# A nanobody against a Flavobacteriales SPOR domain

Our target is a SPOR domain-containing protein from unclassified Flavobacteriales.

Target sequence: MRLIIISSVLLFNFLAISQENHTYVYYHNQRIDTLISQYQVLRKNEKISVFRILLSSNESPEKIQKIKKNYLNYYPLEIVEEIFEPPYFKAVTGAYLDKKNADKKKEEIKKKFKSCFVFQEDISIETFKQHHD

Starting nanobody, numbered sequentially: EVQLLESGGGLVQPGGSLRLSCAASGRISRIFRMAWFRQAPGKERELVSEIFWRGNTYYADSVKGRFTISRDNSKNTLYLQMNSLKPEDTAVYYCNANVQEGGDPGEYWGQGTLVTVSS

All the structures and binding effects we discuss come from computation, not experiment.

## CDR1 and CDR2 at the target's strands

Trial 1 applies F52W and D104Y to the starting nanobody, our template, for a large predicted loss. F52, in CDR2, lies against the target's F51, K99, V118, F119 and Q120, while D104, in CDR3, hydrogen-bonds to target N58. The variant has no reliable docked structure. Both replacements add bulk, so crowding is plausible at either site.

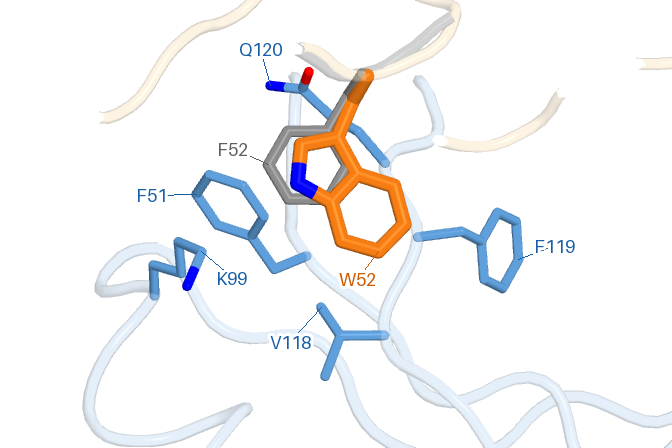
F52W, overlaid on the template's pose, near target F51, K99 and F119, with the old side chain gray, the new one orange and target residues blue. These views use one predicted model apiece and draw its polar contacts as dashes; only those that persist from model to model count as bonds in the text.

With S29P and F32N in trial 2, the modelled interaction gets far weaker. In the template's CDR1, S29 hydrogen-bonds to target Y88, and F32 covers target L54, F117 and F119. Proline lacks the hydroxyl and asparagine the greasy ring. Either might explain why no convincing complex forms.

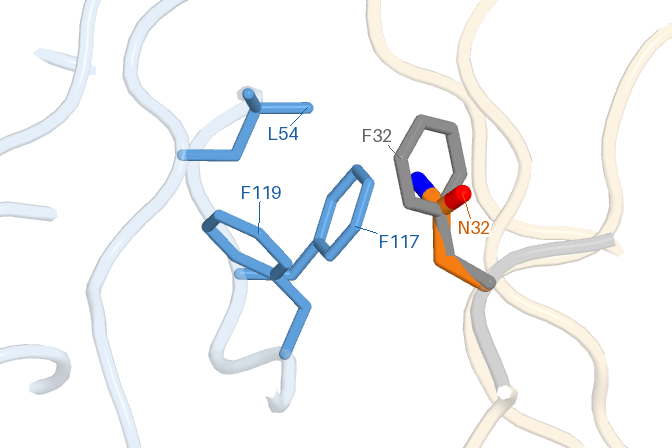
F32N, overlaid on the template's pose, beside target L54, F117 and F119.

Trial 3, F52L with Q100L, is far inferior by the score. Q100, in CDR3, hydrogen-bonds to target S57, including its backbone, and rests on target Y88. Leucine's side chain cannot make those bonds, but with position 52 also changed and the placement uncertain, we cannot assign blame.

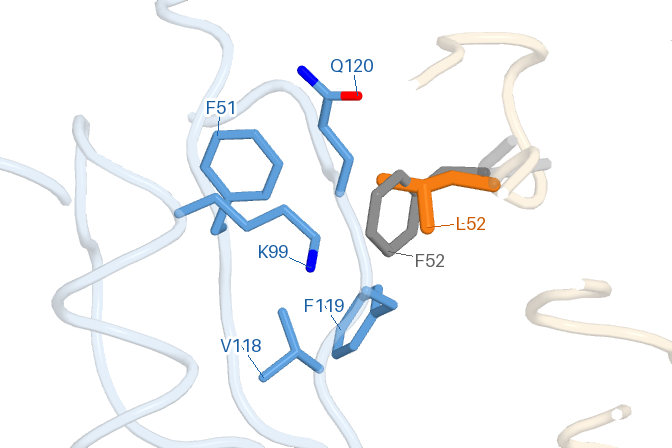
F52L among target F51, K99, V118, F119 and Q120.

Trial 4 brings S29N and F52Y, and the prediction is essentially unchanged. N29 preserves the hydrogen bond to target Y88, and Y52 touches the same residues as phenylalanine. These conservative swaps seem tolerated, but we keep the template.

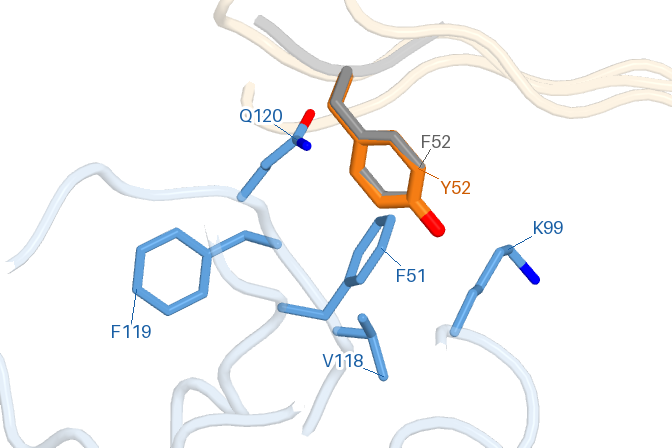
F52Y beside target F51, K99, V118, F119 and Q120.

F32I and N56K, in trial 5, produce a large predicted loss. Isoleucine may cover the target's aromatic patch less well than F32. Lysine replaces a CDR2 hydrogen bond to target Q120 with a long, charged side chain. Lacking a dependable pose, we can only suspect both.

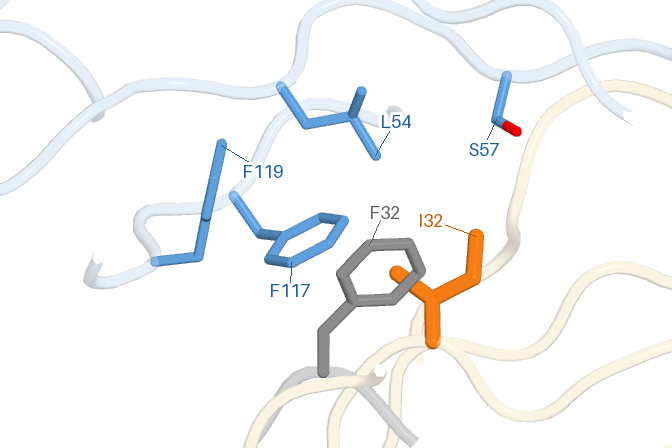
F32I near target L54, S57, F117 and F119.

## Around target F117

Trial 6 introduces Y58D and N98D, and the modelled interaction becomes much weaker. The binder's Y58, in CDR2, leans on target K99, and its N98, in CDR3, on target F117. No clear binding mode survives. Burying a carboxylate against phenylalanine could be costly, as could losing the tyrosine.

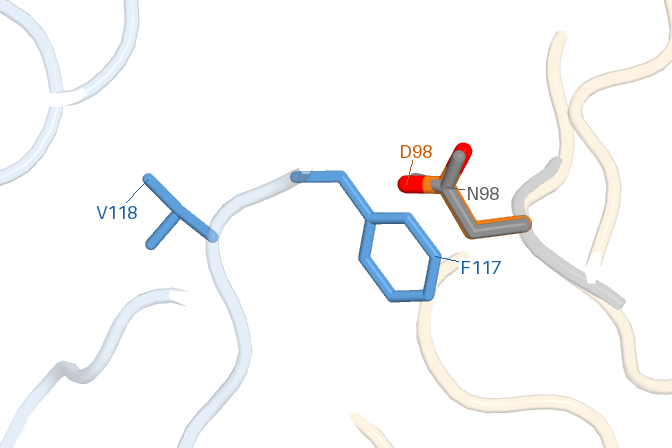
N98D, overlaid on the template's pose, beside target F117 and V118.

In trial 7, R33N and N98Y give a predicted gain. R33, in CDR1, only grazes target V118, whereas N33 hydrogen-bonds to its backbone and contacts target F117. Y98 keeps its predecessor's contact with F117, now with an aromatic ring. Nearby, the binder's W53 picks up target L54 and K90, and F32 trades L54 for K90, though E50 loses its salt bridge to target K99. Closer packing around F117 probably helps. The pair shares the credit and enters the template.

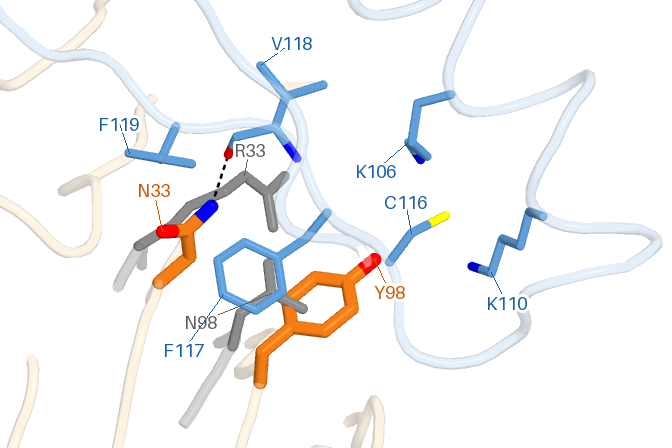
N98Y and R33N near target K110, F117, V118 and F119.

Trial 8 is P105R alone, and it is far inferior by the score. This CDR3 proline sits against target S57, its backbone hydrogen-bonded to target S115. Arginine yields no trustworthy complex, perhaps because the site cannot accommodate such a long, charged group.

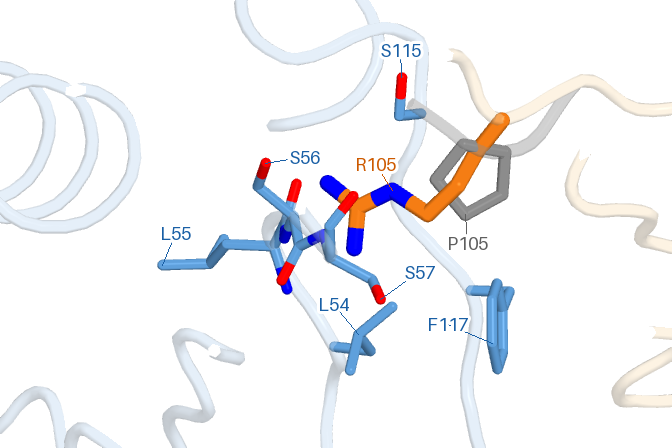
P105R, overlaid on the template's pose, near target S57, S115 and F117.

A large predicted loss follows E107Y in trial 9. E107, in CDR3, forms a salt bridge with K110 on a target helix. Tyrosine removes the charge, and the docking becomes uncertain. Since this is a single mutation, the charge pair likely matters.

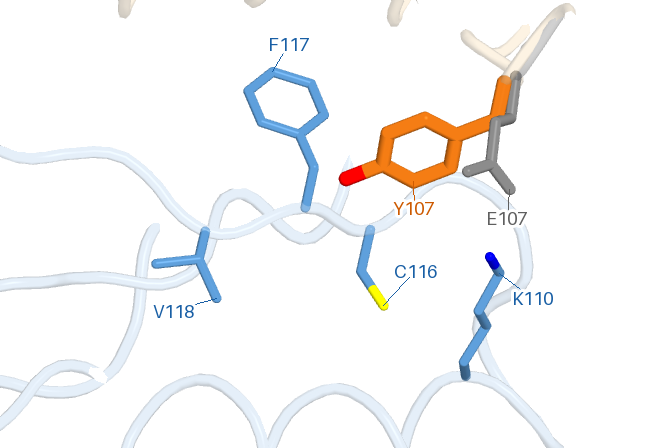
E107Y, overlaid on the template's pose, near target K110 and F117.

Trial 10 combines F52H with E107R, and the modelled interaction gets far weaker, without a settled pose. Histidine makes the packing at position 52 more polar, and arginine puts a positive charge where target K110 had an acidic partner. Given trial 9, the broken salt bridge may be explanation enough.

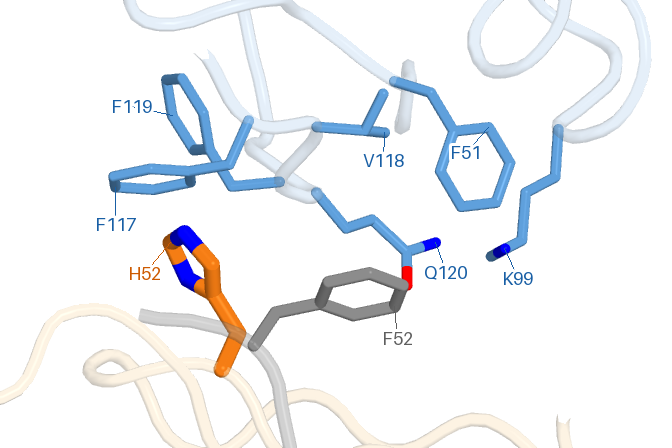
F52H, overlaid on the template's pose, beside target F51, K99 and F119.

## Between target K99 and the S57 region

Trial 11, Y58V, is inferior by the score. Valine still touches target K99 and adds target F51. Over in CDR3, D104 gains contacts with target S56 and S57, while P105 loses its bond to target S115. These contacts don't clearly explain the result, although a broad ring may cover lysine's hydrocarbon stem better.

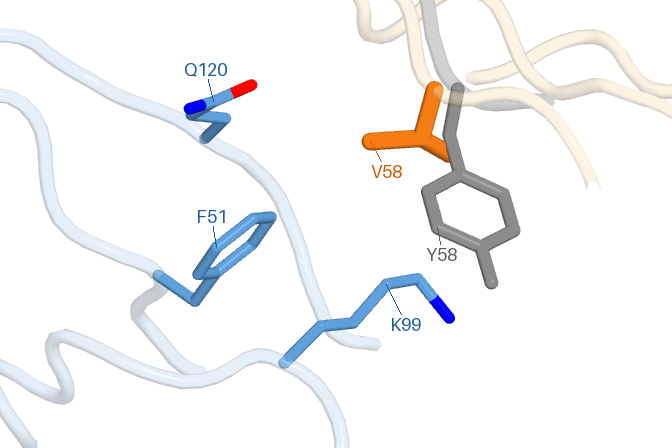
Y58V near target F51, K99 and Q120.

With P105L in trial 12, the modelled interaction gets stronger. Leucine retains the backbone bond to target S115 and shifts its packing from target S57 to S115 and F117. The binder's Y98 also reaches S115, and its G103 bonds to target N58, while D104 loses a bond to target S56. Compare arginine: this site appears to accept extra size when it is moderate and nonpolar. L105 joins the template.

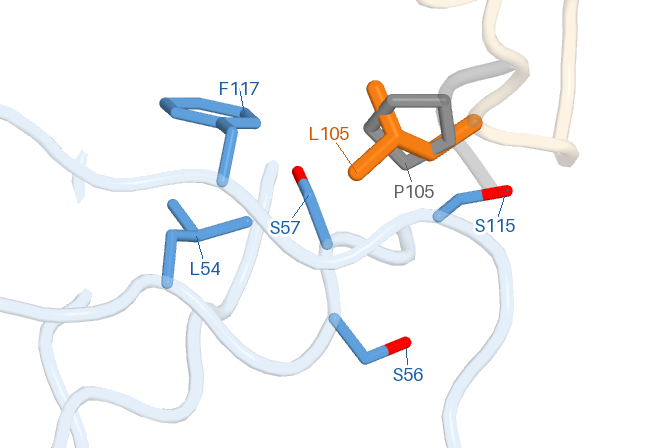
P105L among target S56, S57, S115 and F117.

Trial 13 pairs W53R with Y58E, for a predicted loss. W53, in CDR2, spans target L54, E85, K90, F117 and F119, whereas arginine offers just a salt bridge to E85. E58 still contacts target K99. Other salt bridges appear, but the binder's F32 and F52 each lose a contact. Charge pairs apparently do not compensate for the missing rings.

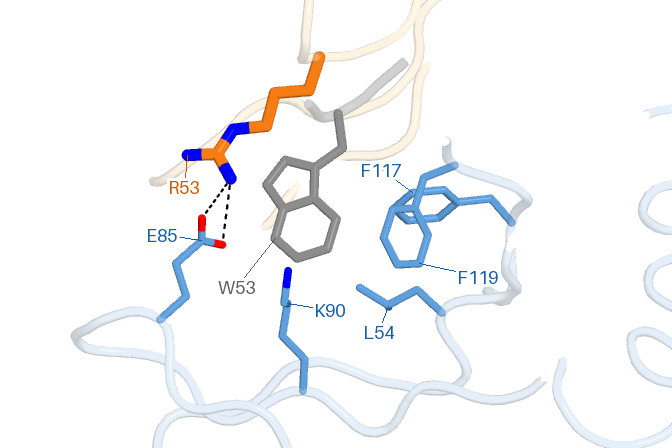
W53R near target L54, E85, K90, F117 and F119.

Y98L, in trial 14, is far inferior by the score. Y98 lies against target S115 and F117, and with leucine the nanobody has no well-defined placement. Hydrophobicity alone seems insufficient. Tyrosine's flat ring and polar tip may both contribute.

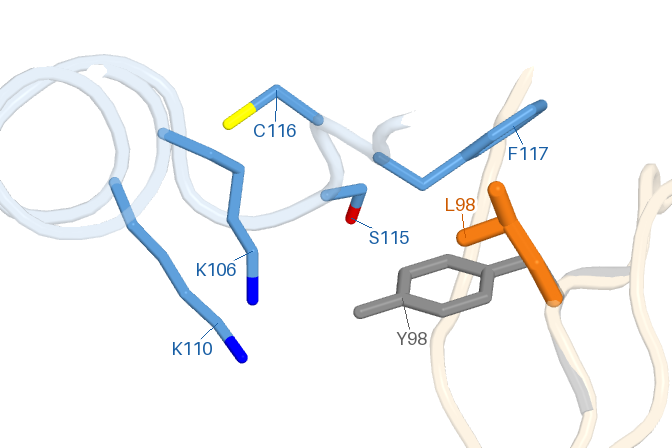
Y98L, overlaid on the template's pose, near target K110, S115 and F117.

For trial 15 we have Y58G and G103S, and the modelled interaction weakens. The binder's S103 keeps glycine's backbone bond to target N58, but its G58 no longer holds target K99. Although E50 regains its salt bridge to that lysine, the missing tyrosine is the likelier cause, consistent with trial 11.

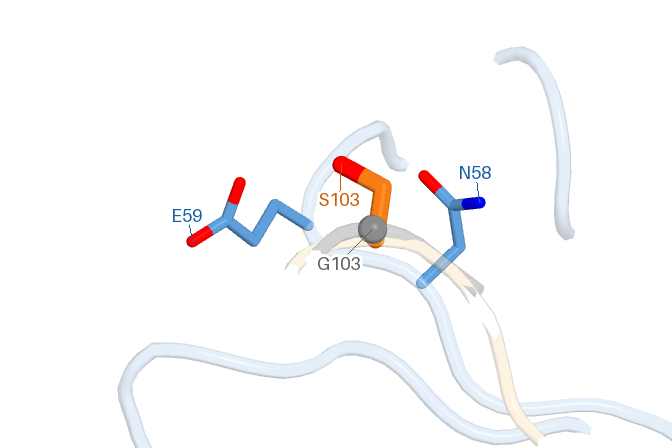
G103S beside target N58 and E59.

Trial 16, R30I with F52I, delivers a predicted gain, and both mutations are kept. I30, in CDR1, stays against target Y88. It gives up arginine's bond to the backbone of target P86 but removes a positive charge near target K90. I52 touches only target K99 and F119. Meanwhile, W53 loses some packing but forms a backbone-to-backbone bond with target Q120, and E50 pairs with K99, albeit near the target's acidic D103. Relieved repulsion and the new bonds may outweigh the lost contacts, but neither mutation is tested alone.

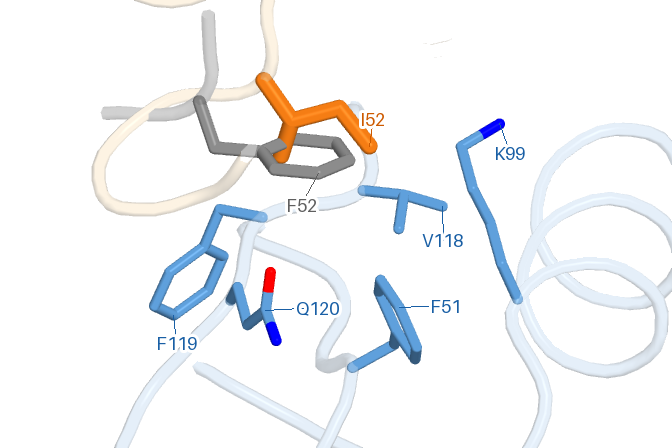
F52I near target F51, K99, F119 and Q120.

## The whole interface

The best design carries R30I, R33N, F52I, N98Y and P105L. It is far superior to the start by the score, and its interface is predicted with confidence.

Final sequence: EVQLLESGGGLVQPGGSLRLSCAASGRISIIFNMAWFRQAPGKERELVSEIIWRGNTYYADSVKGRFTISRDNSKNTLYLQMNSLKPEDTAVYYCNAYVQEGGDLGEYWGQGTLVTVSS

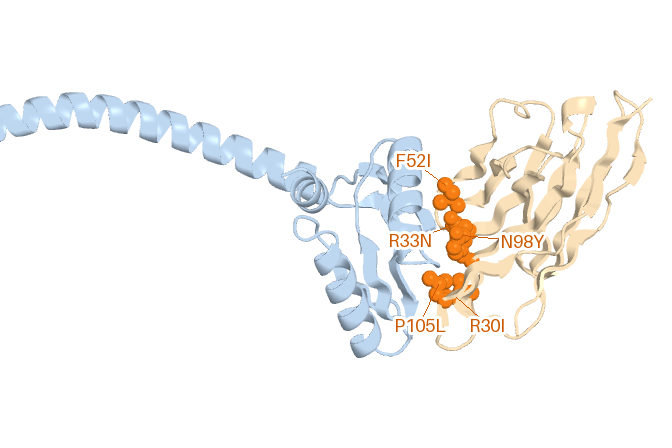
The final complex, with the target pale blue, the binder pale orange and side chains that differ from the start as orange spheres.

So what does this target want? The predictions favor surrounding its F117 with the binder's aromatic F32, W53 and Y98, plus nonpolar L105 and a small, polar N33 that bonds to the backbone of target V118. At target K99, they favor tyrosine at binder position 58, an acidic E50 and a hydrophobic residue at 52. That residue need not be aromatic, as isoleucine works alongside I30.

Toward the edges, the favored design pairs E107 with target K110, places uncharged I30 on target Y88, and keeps hydrogen bonds from S29, Q100 and D104 to target Y88, S57 and N58, respectively. The predictions argue against arginine at 105, leucine at 98, losing the acid at 107 and shrinking Y58. On less direct evidence, they also discourage replacing the rings at 32 and 53 or putting a positive charge beside target K90.